# Tuning a minibinder against a helical bacterial protein

The target is a cytoplasmic protein from Actinomycetota, or possibly one domain of it: MDLPEEVVDDLRKRLRRIGGQIQGIERMLEEGRECRDLVTQISAANRALERTGFRLVSAGMEYCISNPDKAEAEGYPIDEVEKMFLRLA

The starting design is an 89-residue minibinder: MEREELLERVEKLIKEHKEIKKELIIRVKENKNSDETARILAKVKLHIKILKRIKRMLEKDDGFTEEELESIAEYLDYLEKDLEEFKKQ

Here is the predicted structure of the unmutated complex.
């Protein structure tokens, strides 16, 4: 199943931003920042990753809805994509 | 489409799917069971899990992009059509 270039580019951009968030959290630990600040930043990174996973799976659902026979032939009937969504969270 | 409108659609779909689930469970218990009835029940259960996950995501976070909200709307359109076809039987 091929994702549109726009989706791939968006996913890469989000993942780069999350990588920066994770590196920032590591620096906060080194600086001895307060636990509340760390939890806030970890929570933000978690939400960003959840939305990234949703963007990926929703693109797969759109493909399956638009091309049901092709998607099934490729091993991606819509119920498999739906189960993948549930695994993300 | 606005986040609040999507939440209303999600809640309505959850209620409708739960009503159908109750009916299908009765058919299974009365030995009106067929492979088709069992398959439909499994699909309805899967849809309820997906809808509850989407509801939680929309409730926890107001940072969804317009594209992400539209992807949710397209999936809800798919479920609404699927539900309408079931009701014709």
């Amino acid at each position: 199943m091929d994702l549109p270039e726009e989706v791939v580019d968006d996913l890469r951009k989000r993942l780069r931003r999350i990588g920066g968030q994770i590196q920032g959290i590591e620096r906060m630990l080194e600086e001895g920042r307060e636990c509340r600040d760390l939890v806030t930043q970890i929570s933000a990174a978690n939400r960003a990753l959840e939305r990234t996973g949703f963007r990926l799976v929703s693109a797969g659902m759109e493909y399956c809805i638009s091309n049901p026979d092709k998607a099934e032939a490729e091993g991606y009937p819509i119920d498999e994509v739906e189960k993948m969504f549930l695994r993300l969270a | 489409m606005e986040r609040e409108e999507l939440l209303e659609r999600v809640e309505k779909l959850i209620k409708e799917h739960k009503e159908i689930k109750k009916e299908l469970i009765i058919r299974v218990k009365e030995n009106k069971n067929s492979d088709e009835t069992a398959r439909i029940l499994a699909k309805v259960k899967l849809h309820i899990k997906i809808l509850k996950r989407i509801k939680r995501m929309l409730e926890k976070d107001d940072g969804f992009t317009e594209e992400e909200l539209e992807s949710i709307a397209e999936y809800l359109d798919y479920l609404e059509k699927d539900l309408e076809e079931f009701k014709k039987q």

The site is largely helical. The target offers a hydrophobic patch (F54, M61, I65, I78, F85, L86), arginines (R14, R47, R51, R55) and glutamates (E50, E62, E82). The binder faces it with helices 2 and 3 and the loop between them.

Every structure and outcome here is computed, not measured. Each trial makes substitutions in the best design so far, called the template.

## Trial 1: D to Q at position 61

Problem: Binder D61, in the loop, rests against target R47 and forms a salt bridge with R51. What happens when it becomes a neutral glutamine?

Solution: The variant scores above the starting design and becomes the template. Q61 lies along both arginines and hydrogen-bonds to target E50 and R51, while the nearby binder backbone and E68 also engage R51. A longer, uncharged side chain probably suits a spot with both charges nearby.

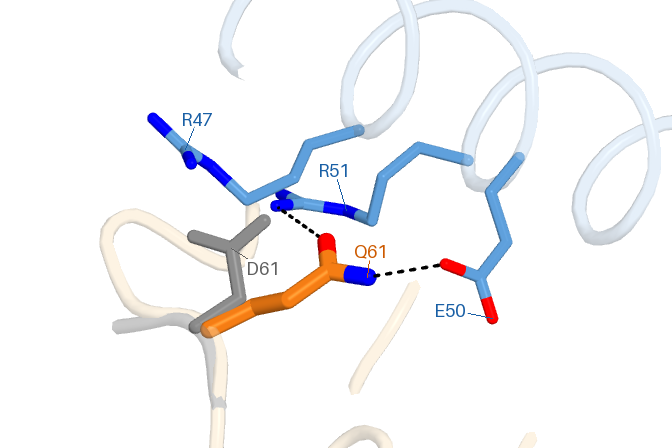
D to Q at position 61 beside target R47, E50 and R51, with the old side chain gray, the new one orange and target residues blue. Here and below, any dashes link polar atoms that lie close in one sampled model; the text goes by what most predictions agree on, which may be fewer bonds.

## Trial 2: H to E at position 47, F to Y at 64, E to D at 67, Y to F at 75

Problem: Binder H47 grazes target E82, F64 leans on R51, E67 pairs with R55, and Y75 touches M61 and hydrogen-bonds to E82. How do these substitutions fare together?

Solution: They come out far behind in the prediction, with no reliable pose. Removing the Y75 hydroxyl and putting an acid near target E82 could both hurt, but neither is tested alone.

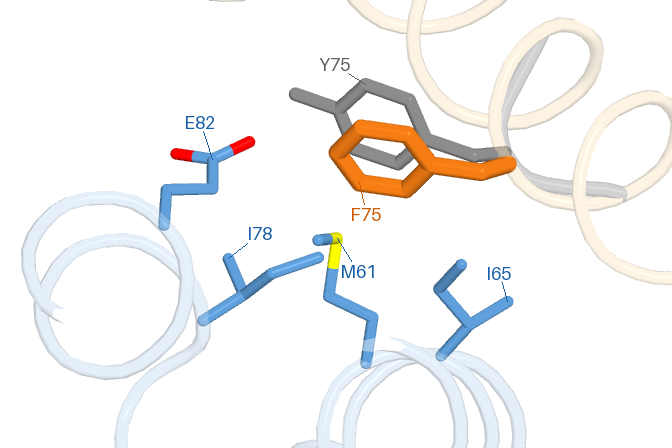
Y to F at position 75, laid onto the template's pose, with target M61, I65, I78 and E82.

## Trial 3: I to W at position 50, R to E at 53, F to L at 64, E to L at 68

Problem: Binder I50 sits against target E82, F85 and L86, and R53 meets E50, F85 and A89. F64 touches target R51, and E68 pairs with R14 and R51. What does replacing them all do?

Solution: The variant is far inferior by the score, and its placement is uncertain. Crowding by tryptophan and lost salt bridges are plausible causes.

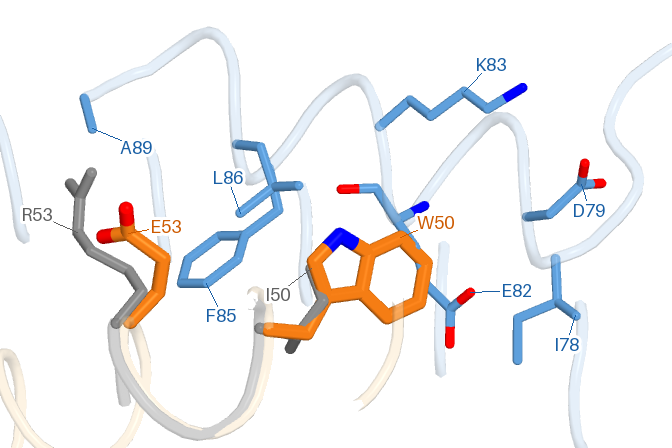
I to W at position 50 and R to E at 53, laid onto the template's pose, near target E82, F85, L86 and A89.

## Trial 4: I to Y at position 54, R to K at 56

Problem: On helix 2, binder I54 touches target F85, while R56 has no lasting contact. Do a ring and a lysine make a difference?

Solution: The score is about level, so the template stays. Binder Y54 reaches target F54 as well as F85, and K56 remains free. Binder Q61 no longer lies against target R51, which may offset the gain.

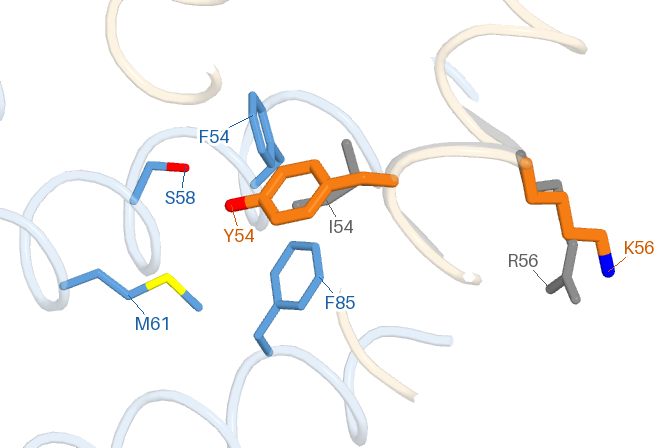
I to Y at position 54 and R to K at 56, with target F54, S58, M61 and F85.

## Trial 5: I to L at position 50, L to M at 58

Problem: Binder I50 contacts target E82, F85 and L86, and L58 has no regular partner. How does exchanging these hydrophobic side chains play out?

Solution: The prediction hardly moves, and the template is kept. L50 has the same neighbors and M58 stays off the interface, so position 50 seems to accept either similarly sized aliphatic residue.

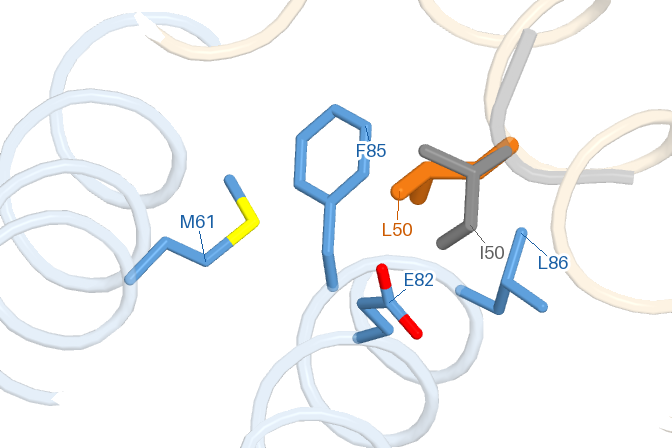
I to L at position 50, with target M61, E82, F85 and L86.

## Trial 6: G to D at position 63, E to I at 74

Problem: In the loop, binder G63 hydrogen-bonds to target R51 through its backbone. On helix 3, E74 lies close to the like-charged target E62. What follows from adding one acid and removing another?

Solution: This pair comes out ahead in the prediction and forms the new template. D63 keeps the backbone bond and adds a salt bridge to target R51, while I74 settles against E62. Added attraction and relieved repulsion may both help, though their shares are unknown.

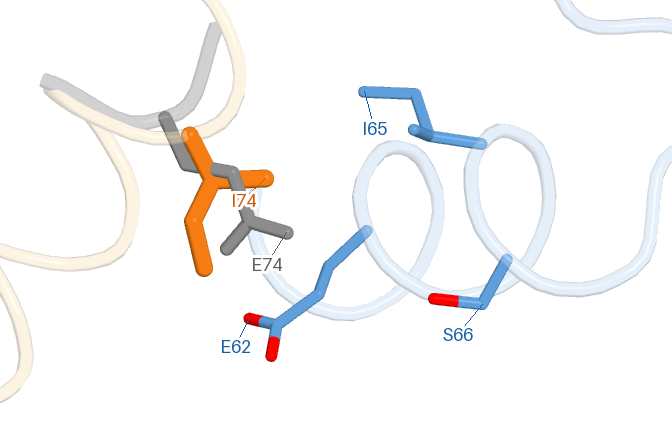
E to I at position 74, with target E62, I65 and S66.

## Trial 7: I to R at position 50, R to V at 53, D to N at 63, E to D at 67

Problem: Binder I50 and R53 cover target F85, with R53 also bonding to the A89 backbone. D63 pairs with target R51, and E67 brushes R55. What is the combined effect?

Solution: The design scores far below the template and finds no dependable pose. It may suffer from placing a charge on the hydrophobic patch, shortening residue 53 or neutralizing residue 63.

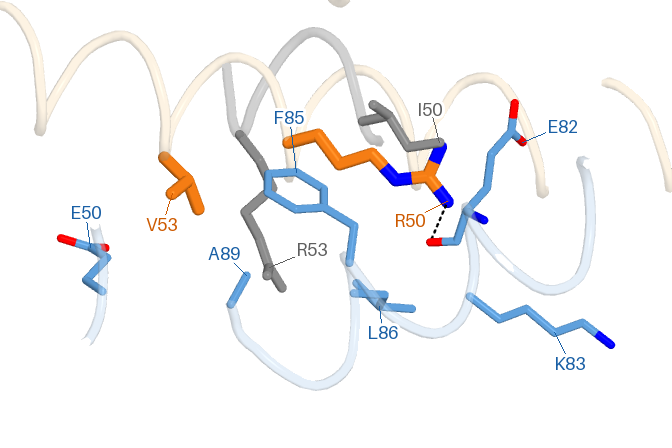
I to R at position 50 and R to V at 53, near target E50, E82, F85, L86 and A89.

## Trial 8: E to K at position 66

Problem: Binder E66, on helix 3, makes no sustained contact with the target. Does reversing its charge matter?

Solution: The two designs roughly tie, leaving the template in place. K66 has no steady partner either, which likely explains the indifference.

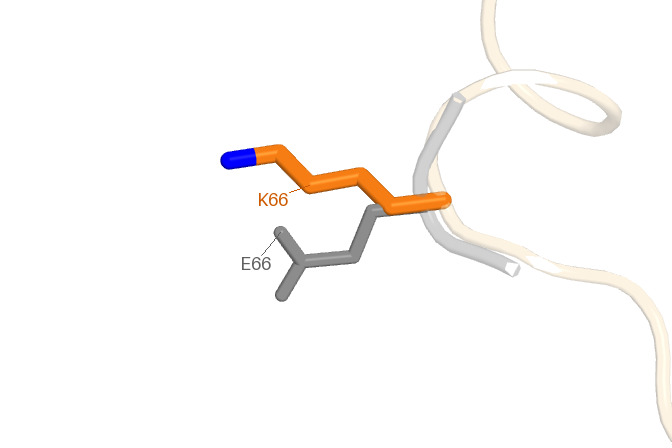
E to K at position 66, with no target residue close enough to draw.

## Trial 9: E to S at position 68

Problem: Binder E68, on helix 3, forms salt bridges with target R14 and R51. How does a small polar residue compare?

Solution: Serine is inferior by the score and is dropped. S68 hydrogen-bonds to target R55, but both bridges vanish, as do hydrogen bonds from the binder loop to R51. This cluster of arginines appears to favor a negative charge with some reach.

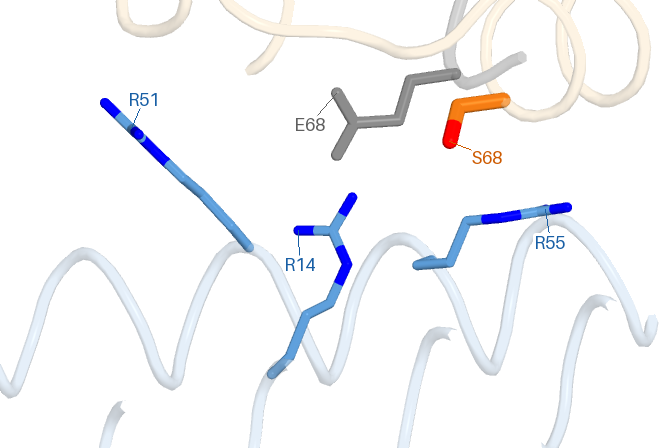
E to S at position 68, with target R14, R51 and R55.

## Trial 10: R to S at position 53, D to E at 63, E to W at 67, Y to W at 78

Problem: Binder R53 meets target F85 and A89, D63 pairs with R51, E67 skims R55, and Y78 rests on I65 and I78. Where does resizing them all lead?

Solution: The result falls far below the template's score, without a trustworthy pose. Serine may leave target F85 exposed, or the tryptophans may not fit, but the effects cannot be separated.

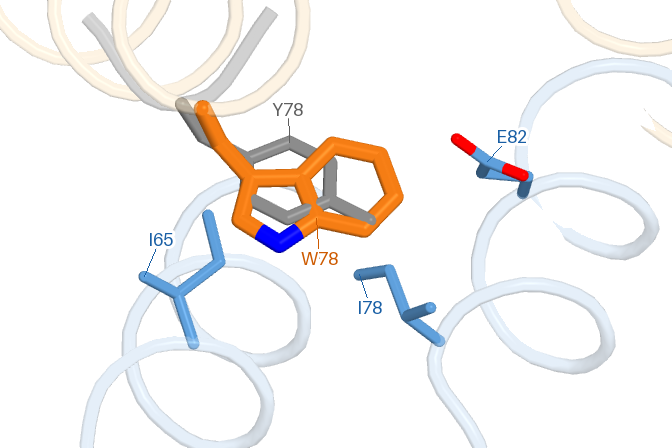
Y to W at position 78, with target I65, I78 and E82.

## Trial 11: K to F at position 49, F to E at 64, Y to H at 75, Y to L at 78

Problem: Binder K49 touches target L86, and F64 touches R51. Y75 and Y78 span target M61, E82, I65 and I78. What happens when the aromatic residues are redistributed?

Solution: The prediction puts this variant far behind and cannot place it with confidence. Replacing both tyrosines plausibly weakens helix 3's fit, although the other substitutions could contribute.

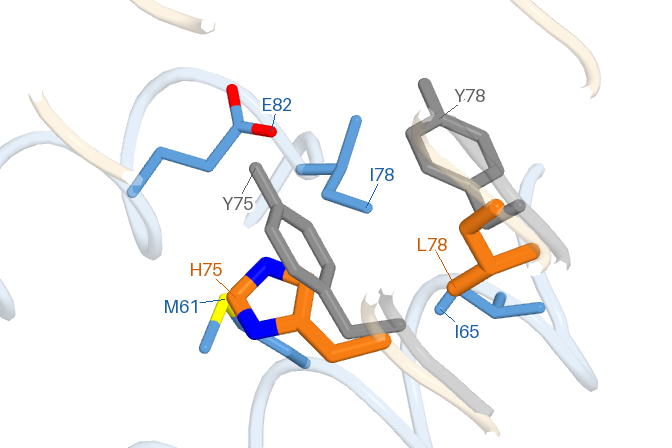
Y to H at position 75 and Y to L at 78, laid onto the template's pose, with target M61, I65, I78 and E82.

## Trial 12: K to Q at position 49, Y to E at 75

Problem: Binder K49 lies against target L86, while Y75 contacts M61 and hydrogen-bonds to E82. How do a glutamine and a glutamate do here?

Solution: They are far inferior by the score, and the modelled pose changes. Q49 now touches target F85, and E75 pairs with R14 and R51. In the original pose, E75 would face hydrophobic M61 and acidic E82, which may explain the move.

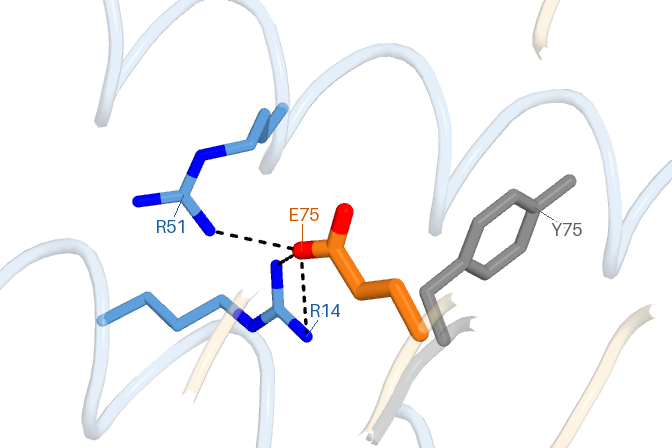
Y to E at position 75, with the old binder laid onto the new pose, beside target R14 and R51.

## Trial 13: L to A at position 46, I to Y at 54, R to K at 56, Q to M at 61

Problem: Binder L46 touches target D79 and E82, I54 touches F85, and R56 has no stable partner. Q61 lies along target R47 and hydrogen-bonds to R51. What does this combination yield?

Solution: It scores above the template and replaces it. A46 just brushes target L86, Y54 spans F54 and F85, K56 grazes E50, and binder M61 rests on R51. Binder H47 gains a hydrogen bond to target E82, and M57 gains contact with E50 and R51.

The substitutions at 54 and 56 make little difference in trial 4, so the gain may come from position 46, position 61 or the combination. Alanine possibly lets helix 2 settle differently.

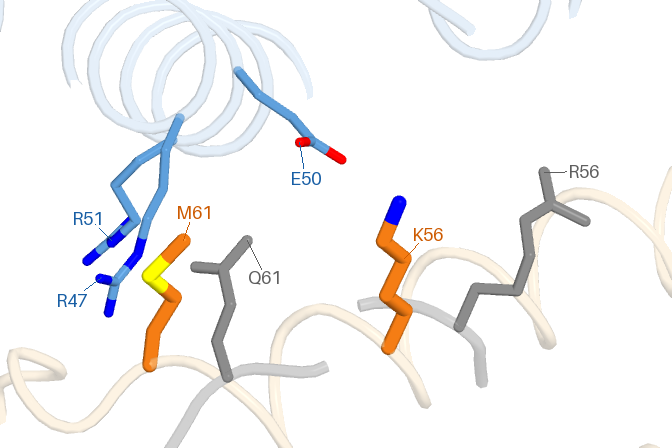
Q to M at position 61 and R to K at 56, with target R47, E50 and R51.

## Trial 14: R to F at position 53, M to V at 57

Problem: On helix 2, binder R53 contacts target F85 and A89, and M57 reaches E50, R51 and F54. What comes of a ring at one position and a branched residue at the other?

Solution: The pair lands far behind in the prediction. F53 adds contacts with target E50 and F54, but V57 touches only F54, which binder F64 no longer reaches. Valine may be too short, and it is also less suited to helices than methionine.

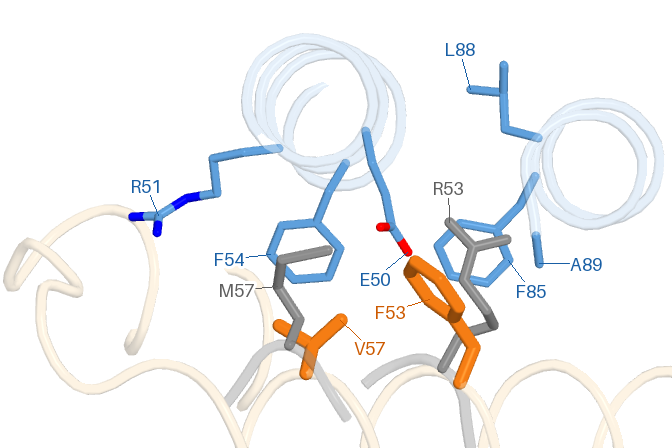
R to F at position 53 and M to V at 57, with target E50, R51, F54, F85, L88 and A89.

## Trial 15: R to F at position 53

Problem: The template's R53 lies over target F85 and A89. What does phenylalanine do on its own?

Solution: It scores about even, and the template stands. F53 also reaches target E50, F54 and L88, while binder F64 and Y75 lose some contact. This points to valine at 57, alone or together with F53, as the cause of the previous drop.

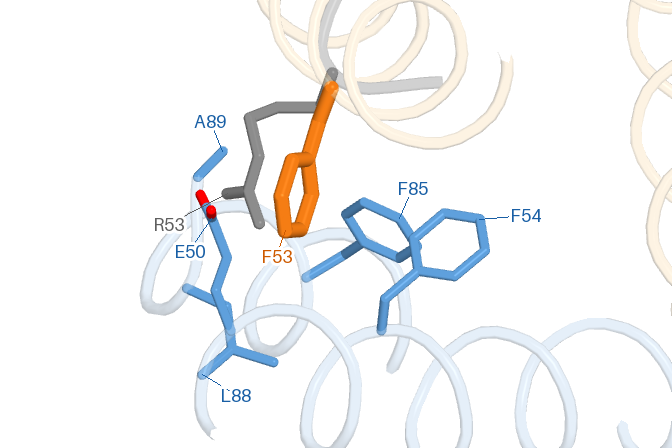
R to F at position 53, with target E50, F54, F85, L88 and A89.

## Trial 16: H to Q at position 47

Problem: Binder H47, on helix 2, hydrogen-bonds to target E82. How does another hydrogen-bond donor compare?

Solution: Glutamine scores below histidine and is not kept. Q47 preserves the bond, so that contact does not explain the result. Binder M57 loses target E50 and R51, and D63 loses its bridge to R14, suggesting a shift across the interface.

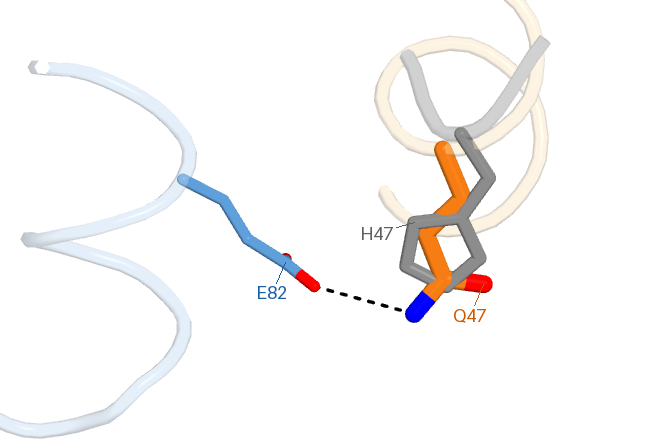
H to Q at position 47, with target E82.

## The resulting design

The best design overall comes from trial 13: MEREELLERVEKLIKEHKEIKKELIIRVKENKNSDETARILAKVKAHIKILKRYKKMLEKMDDFTEEELESIAIYLDYLEKDLEEFKKQ

It differs from the start by A46, Y54, K56, M61, D63 and I74. It comes out far ahead of the starting design in the prediction, with a confidently modelled interface.

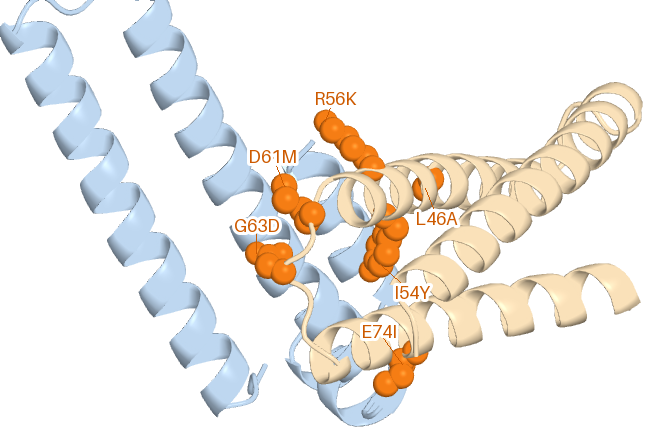
The final complex, with the target pale blue, the binder pale orange and side chains that differ from the start as orange spheres.

## What this target wants

The predictions favor broad coverage of the hydrophobic patch. On helix 2, that means isoleucine or leucine at binder position 50, arginine or phenylalanine at 53, isoleucine or tyrosine at 54, and a long methionine at 57. On helix 3, the best design keeps I72 against target F54, and Y75 and Y78 across target M61, I65 and I78, though none of these is tested alone.

Around target R51, the favored designs carry acids at binder positions 63 and 68, phenylalanine at 64 and a long, neutral side chain at 61. Binder H47 and Y75 hydrogen-bond to target E82, and an uncharged residue at 74 appears to suit target E62.

The predictions argue against serine at binder position 68 and glutamine at 47, and probably against valine at 57 and an acid at 75. Replacing several contacting residues at once is also risky, since it often leaves no credible modelled pose.